Antibody Fv variants against a Vulcanisaeta UPF0033 protein

The target is a UPF0033 domain-containing protein from Vulcanisaeta, and the sequence used here may be a single domain of it. The site is a helical surface together with nearby loop and strand residues. The binder is an antibody Fv with a heavy chain (HC) and a light chain (LC), each numbered sequentially rather than by an antibody scheme. All structures and changes in binding are computed, not measured.

Target sequence: MRVGELTVDLRGIGCPYGSTLAIQNFRDAPVGSVITFILDDEECYLTLKRLFPLLGQRVIKTEEQNKVYKLSVLKVRFF

Starting design: VH: QVQLVQSGAEVKKPGASVKVSCKASGYIFAMKLLHWVRQAPGQGLEWMGYIYALIDETKYNEKFRGKATMTSDTSASTAYMELSSLRSDDTAVYYCARAYKGKYYFAYWGQGTTVTVSS VL: DIVMTQSPSTLSASVGDRVTITCKASQDISNDVAWYQQKPGKAPKLLISDASTLESGVPSRFSGSGSGTEFTLTISSLQPDDFATYFCQQYYSKPYTFGQGTKLEIK

Folding the sequences together gives this model.
């Protein structure tokens, strides 16, 4: 997979399954990529926003619009 | 089987503080948002905010920032809301409430805690 | 903040009457409206979500309609148990806001 930007749409998928898919997609991306997750479950969004920094990655952007949440994460280290 | 049981009524003087509790059962407390809603006498309902105990995250309605402090004790499955610098217009019934998964309307409510602030 | 304006403030009616309560939003909120019933000394009870979806266990004489900025709660044949205060709530955006309430009283 080439370094770049990837959008992963997880709407309609709650946690914990949503977080599993998020982690799988993130792991498959090369270091230096920006992965944007789109969620509609606030609990899932808040959990992922905390989880990626704990995994040593960088949350670079968050967007909250009504019931849609976007979380952009820069992959800064191998995972 | 979801239940939210709140602490009893409180009577306070202006300038005091009060801490209301909400004990949850019938679900995994840490994994759901727990909301607080107030109702002043003869008035409508006001959403105050929520706590997400799993990550100790709070969101406040800006109207109540600085007035309310929301905390939790996950081991006791209990949420708390502290009201500081009480004034007579803080007199209200305070509810804890929970939505269905992924929703923002409240299917489950505590019985309410009446806080009366009088001189 | 989205303002929810309920009317009327008080409604007097008799058993068997059809009653309608209106809630207007200060902006388009799609169908993101819930309706609650509240009796004295009790917590609110959810009746309707998404403007028109009846909550499980709520009698079919209750119905909701509307979209955009205007929403209604209708009770088709009023029963003694229905005398209470009714609130609408928007959940389109934070902060979530409620109407001021409609008290439904015995005529």
């Amino acid at each position: 997979m080439r370094v770049g930007e990837l959008t992963v749409d997880l709407r309609g998928i709650g946690c914990p399954y949503g977080s599993t898919l998020a982690i799988q997609n993130f792991r498959d991306a090369p270091v230096g990529s920006v992965i944007t997750f789109i969620l509609d479950d606030e609990e899932c969004y808040l959990t992922l926003k905390r989880l990626f920094p704990l995994l040593g990655q960088r949350v670079i952007k968050t967007e909250e619009q009504n019931k849609v949440y976007k979380l952009s994460v820069l992959k800064v280290r191998f995972f | 089987q979801v239940q939210l049981v709140q602490s009893g009524a409180e009577v306070k003087k202006p300038g005091a503080s009060v801490k209301v509790s909400c004990k949850a059962s019938g679900y995994i407390f840490a994994m759901k948002l727990l909301h607080w809603v107030r109702q002043a006498p003869g008035q409508g309902l006001e959403w105050m905010g929520y706590i997400y105990a799993l990550i100790d995250e709070t969101k406040y309605n800006e109207k109540f920032r600085g007035k309310a402090t929301m905390t939790s004790d996950t081991s006791a499955s209990t949420a708390y809301m502290e009201l500081s610098s009480l004034r007579s217009d803080d007199t209200a019934v305070y509810y804890c409430a929970r939505a269905y998964k992924g929703k923002y309307y409240f299917a489950y409510w505590g019985q309410g805690t009446t806080v009366t602030v009088s001189s | 903040d989205i303002v929810m304006t309920q009317s009327p403030s008080t409604l007097s009616a008799s058993v068997g009457d059809r009653v309608t309560i209106t809630c207007k939003a200060s902006q388009d909120i799609s169908n993101d409206v819930a309706w609650y019933q509240q009796k004295p000394g009790k917590a609110p009870k959810l009746l309707i979500s998404d403007a028109s979806t009846l909550e499980s266990g709520v009698p079919s004489r209750f119905s909701g309609s509307g979209s955009g900025t205007e929403f209604t709660l209708t009770i088709s044949s009023l029963q003694p148990d229905d005398f209470a205060t009714y609130f609408c709530q928007q959940y389109y955006s934070k902060p979530y806001t409620f109407g001021q309430g409609t008290k439904l009283e015995i005529k």

The target helix presents acidic E42 and E43, followed by L46, T47 and R50. In the starting design, HC L33, Y50, Y52 and I55 lie against this stretch, while HC E57 and LC K94 form salt bridges with target R50 and E42, respectively. HC K101 reaches target C15 and D41, and HC Y104 rests against target E42 and K67. LC D32 and Y92 meet the target loop carrying N66 and K67. Each candidate is made from the incumbent, the best design so far, and ranked against it on predicted binding.

The first candidate carries LC Y92L and ranks higher than the starting design. In this CDR-L3 position, tyrosine and leucine both rest against target N66. A smaller aliphatic side chain may sit more comfortably beside that loop, though the unchanged contact does not explain the gain. This candidate becomes the incumbent.

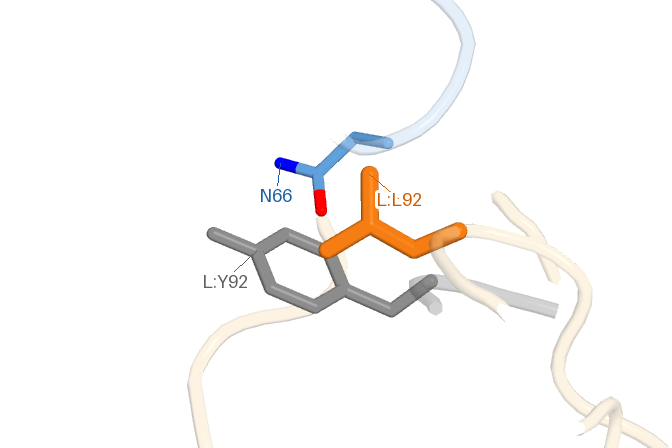
LC Y92L is shown beside target N66, with the old side chain in gray, the new one in orange and the target residue in blue. Each close-up shows one of several predicted models, with close polar atoms joined by dashes; the text counts only contacts that most of the models share.

Combining HC I55V with LC L92R lifts the ranking. In CDR-H2, valine is one carbon smaller than isoleucine but keeps both the packing against target L46 and R50 and the backbone hydrogen bond to R50. LC R92 lies against target N66, as leucine does. The contacts offer no clear cause, and this comparison cannot divide the credit. Both edits are carried forward.

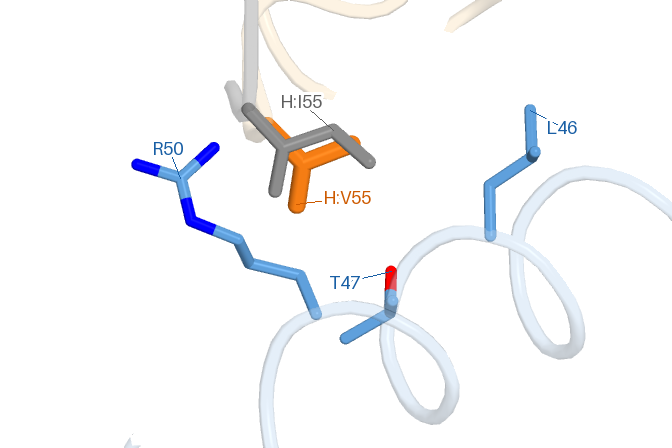
HC I55V is shown with target L46, T47 and R50.

With HC M31F and LC R92Y, the candidate ranks lower. HC position 31, in CDR-H1, only grazes target E43 with either side chain. The restored LC tyrosine keeps the contact with target N66 and adds a hydrogen bond to it, so an extra hydrogen bond does not guarantee a better design. The result fits the earlier preference for leucine over tyrosine, although the phenylalanine could also contribute. Neither edit is kept.

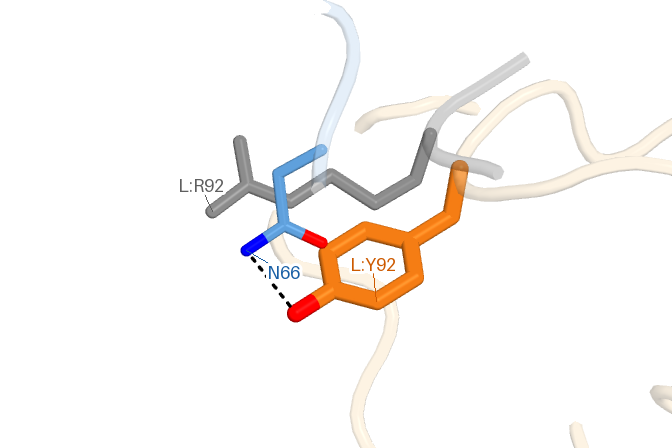
LC R92Y is shown next to target N66.

The pair HC Y50N and HC L54G ranks far lower. In the incumbent, HC Y50 hydrogen-bonds to target E42 and lays its ring against E42 and L46, whereas HC L54 only skims target T47. The candidate cannot be placed reliably on the target, so its contacts are unknown. Asparagine is probably too short to do the tyrosine's work, and glycine may loosen CDR-H2, but the effects are not separated. The incumbent stays.

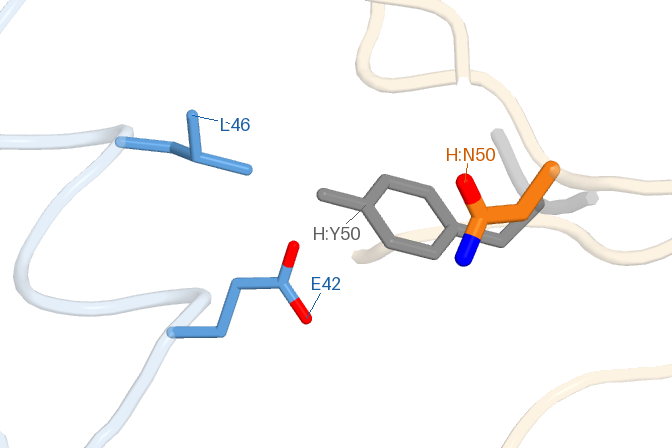
HC Y50N is shown with target E42 and L46.

Making HC K32R and HC K101M together leaves the ranking about level. In CDR-H1, arginine turns a marginal contact with target E43 into a salt bridge. In CDR-H3, methionine makes no lasting contact, giving up the lysine's salt bridge with target D41 and its hydrogen bond to the backbone of target C15. Elsewhere, HC Y104 and LC R92 gain hydrogen bonds to the target backbone at E42 and K67, respectively, and HC Y52 loses its bond to the backbone of target E43. A gain at one edited position may be offsetting a loss at the other. The pair is not adopted.

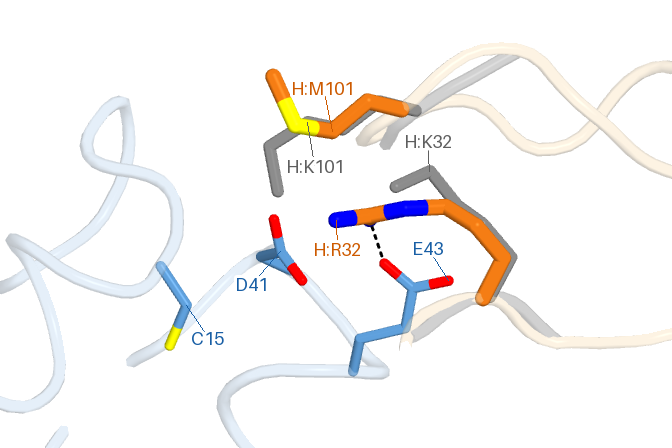
HC K101M and HC K32R are shown with target C15, D41 and E43.

HC L33Q drops the candidate far below the incumbent. Leucine at this CDR-H1 position packs against target E42 and E43, and its backbone hydrogen-bonds to E43. Glutamine keeps the E43 contacts but replaces the packing against E42 with a hydrogen bond. Meanwhile HC Y50 loses both its hydrogen bond and its packing with target E42, and HC K101 loses its salt bridge with target D41. A new salt bridge from HC K32 to target E43 and a hydrogen bond from HC Y104 to the target E42 backbone do not make up the difference. The polar amide may compete with HC Y50 for the glutamate, and the edit is discarded.

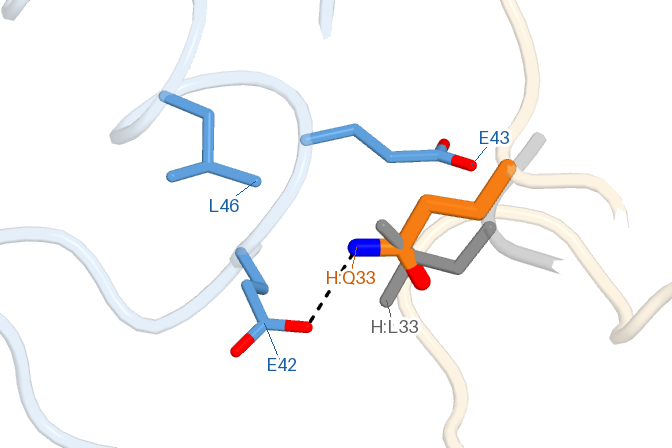
HC L33Q is shown with target E42, E43 and L46.

At the same position, HC L33I ranks higher. Isoleucine preserves the packing against target E42 and E43 and the backbone hydrogen bond to E43. Around it, HC K32 gains a salt bridge with target E43, HC Y104 gains a hydrogen bond to the target E42 backbone, and HC Y52 loses its bond to the target E43 backbone. The same gains appear with glutamine, so they cannot be the whole explanation. More likely, the branched hydrocarbon fits the methylene groups of the glutamates while leaving HC Y50 in place. This candidate is the new incumbent.

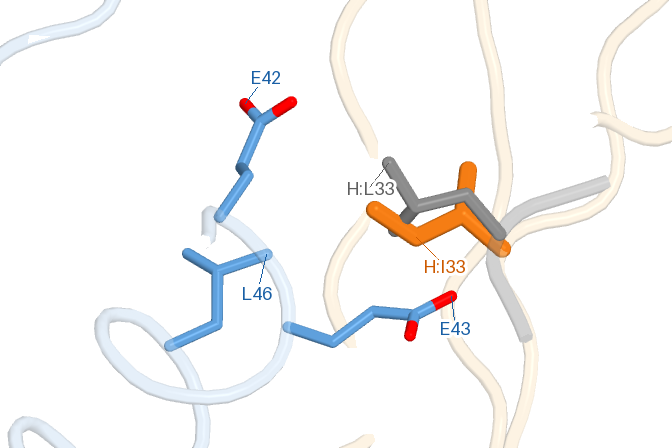
HC L33I is shown against target E42, E43 and L46.

A candidate with HC I33R and HC Y50H ranks far lower. Both original residues pack against target E42, with the isoleucine also contacting target E43 and the tyrosine target L46. No dependable model of the new complex emerges. A long charged side chain and a shorter ring plausibly disrupt this shared patch, but the pair does not show how much each matters. Both edits are dropped.

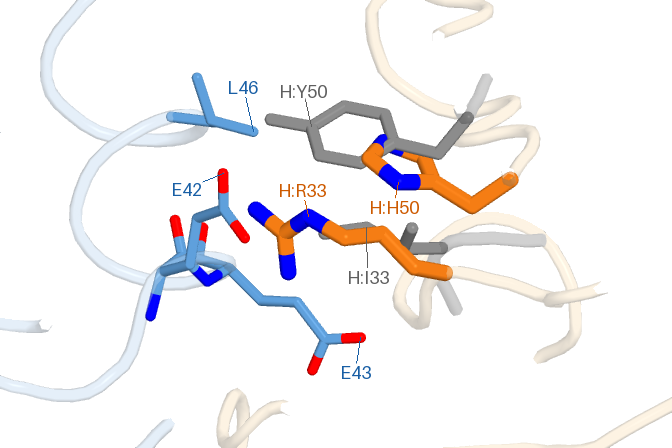
HC I33R and HC Y50H are shown with target E42, E43 and L46.

On its own, HC K32R ranks above the incumbent. Lysine already forms a salt bridge with target E43 in this background, and arginine keeps it. The flat guanidinium group may meet the carboxylate with better reach or geometry. The result also suggests that HC K101M cancels a benefit in the earlier pair, although that candidate has leucine at HC position 33, so the comparison is imperfect. HC R32 is carried forward.

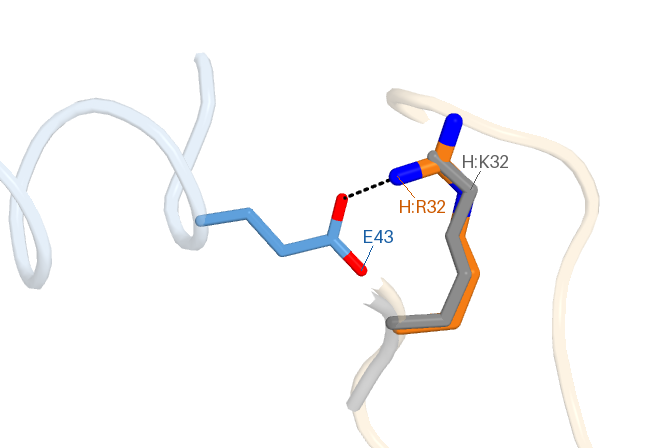
HC K32R is shown beside target E43.

The single edit HC I33R sends the ranking far lower. The isoleucine's close fit against target E42 and E43 gives way to a complex too uncertain to describe. Arginine here is therefore enough to cause a large loss with HC Y50 intact. Positive charge looks attractive next to two glutamates, and it suits HC position 32, but position 33 appears to need a compact nonpolar group. Isoleucine stays.

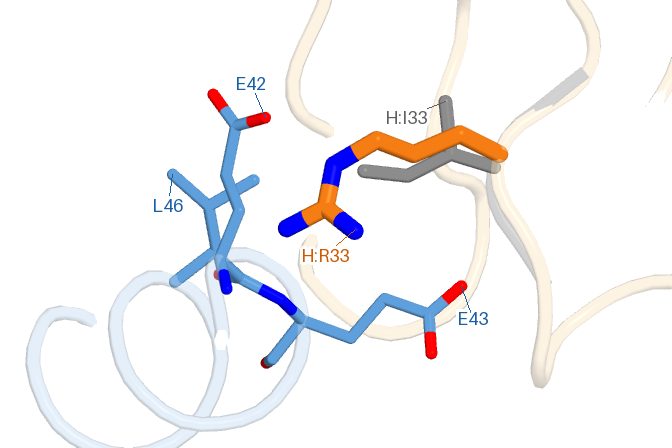
HC I33R is shown with target E42, E43 and L46, with the variant laid onto the earlier design's pose.

HC M31W makes little difference to the ranking. Methionine and tryptophan each only brush target E43, so the larger ring seems to find nothing useful to pack against. This tolerance hints that the loss with HC M31F and LC R92Y comes from the tyrosine, though phenylalanine is not tested alone. The incumbent keeps methionine.

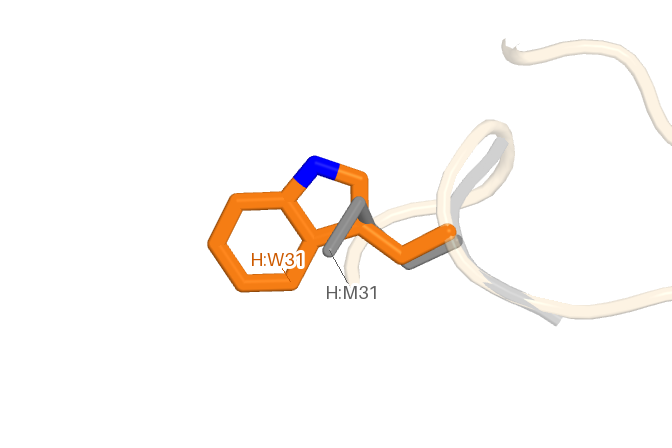
HC M31W is shown with no target residue close enough to be drawn.

With HC I33E, the design ranks far lower. The edit puts a carboxylate where isoleucine lies against target E42 and E43, and the prediction settles on no trustworthy arrangement. Repulsion between like charges may contribute. However, neutral glutamine and positive arginine also fare badly, so the likelier common cause is a polar group in a space suited to hydrocarbon. The edit is not kept.

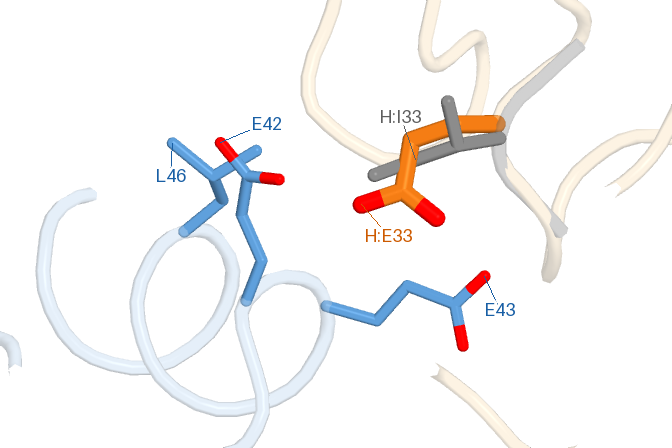
HC I33E is shown near target E42, E43 and L46, with the variant superimposed on the earlier design's pose.

LC R92L ranks about even with the incumbent. Either side chain rests against target N66, and the arginine's charge appears to add little. By inference, HC I55V is the more likely source of the gain when it is paired with LC L92R, although the surrounding design has since changed. Arginine remains in place.

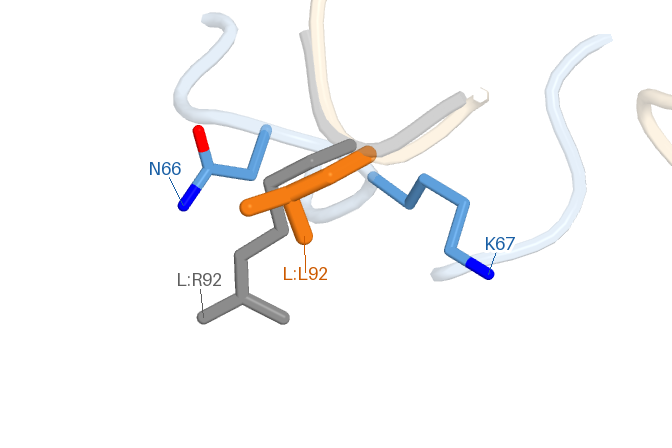
LC R92L is shown with target N66 and K67.

The HC Y52H candidate ranks far lower. Tyrosine in this CDR-H2 position packs against target E43 and L46 and hydrogen-bonds to T47. Histidine keeps the hydrogen bond and packs against target L46 and T47, but it no longer covers E43, and the binder shifts on the target. HC R32 now packs against target E43, and HC L54 against target R50 and L51, while HC I33 and HC Y50 both lose their hold on target E42. The larger ring probably helps set the orientation that lets its neighbours reach that glutamate. Tyrosine is retained.

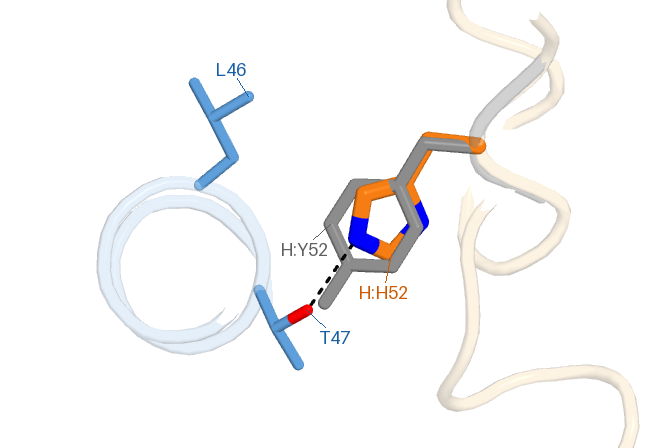
HC Y52H is shown with target L46 and T47, with the old binder laid onto the new pose.

HC Y104D lowers the ranking. The CDR-H3 tyrosine packs against target E42 and K67 and hydrogen-bonds to the backbone of target D40 and E42. Aspartate loses these contacts and brings a negative charge close to target E42, and either change could account for the decline. Target E64 also switches its salt bridge from LC K94 to HC K59. The incumbent is unchanged.

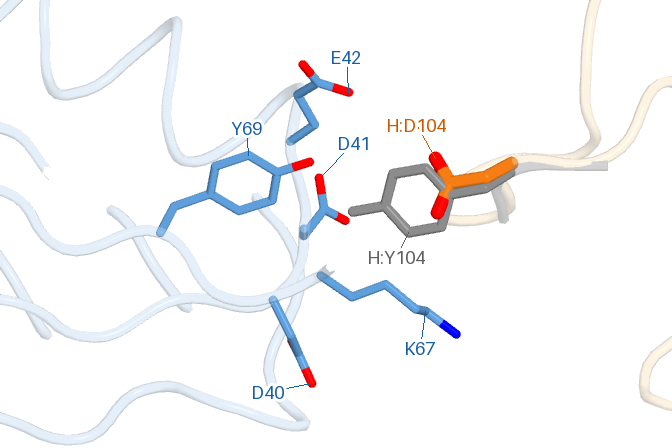
HC Y104D is shown among target D40, D41, E42, K67 and Y69.

A candidate bearing LC D32Q ranks lower. Aspartate in this CDR-L1 position lies against target K67 and forms a salt bridge with it, whereas glutamine hardly reaches the lysine. A neutral amide cannot supply the complementary charge, which is the likely reason for the loss. Aspartate is kept.

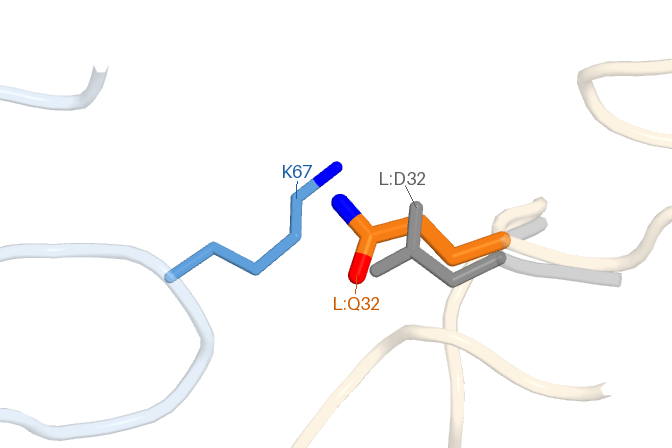
LC D32Q is shown beside target K67.

The best design overall carries HC K32R, HC L33I, HC I55V and LC Y92R relative to the start. It ranks far higher than the starting design in predicted binding, and its interface is modelled with confidence.

Final design: VH: QVQLVQSGAEVKKPGASVKVSCKASGYIFAMRILHWVRQAPGQGLEWMGYIYALVDETKYNEKFRGKATMTSDTSASTAYMELSSLRSDDTAVYYCARAYKGKYYFAYWGQGTTVTVSS VL: DIVMTQSPSTLSASVGDRVTITCKASQDISNDVAWYQQKPGKAPKLLISDASTLESGVPSRFSGSGSGTEFTLTISSLQPDDFATYFCQQYRSKPYTFGQGTKLEIK

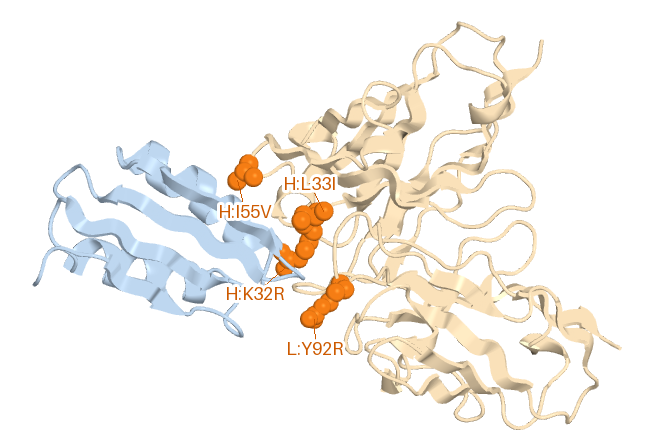
The whole final complex is shown with the target in pale blue, the binder in pale orange and the side chains that differ from the start as orange spheres.

The predictions favor a binder that packs closely around target E42, E43 and L46, with HC positions 33, 50 and 52 at the core. HC position 33 needs a compact nonpolar side chain, with isoleucine ahead of leucine. Tyrosine suits HC position 52, where it spans target E43, L46 and T47. It also appears to suit HC position 50, where it hydrogen-bonds to target E42, although that position is only edited in pairs. Around this core, the predictions favor tyrosine at HC 104, arginine at HC 32 opposite target E43, aspartate at LC 32 opposite target K67, and probably valine at HC 55 against target L46 and R50. LC position 92 does about equally well with leucine or arginine and less well with tyrosine, while HC position 31 gains nothing evident from added bulk. The changes to avoid are polar or charged side chains at HC 33, smaller replacements for the HC interface tyrosines, negative charge next to target E42, and loss of the charge pairing with target K67.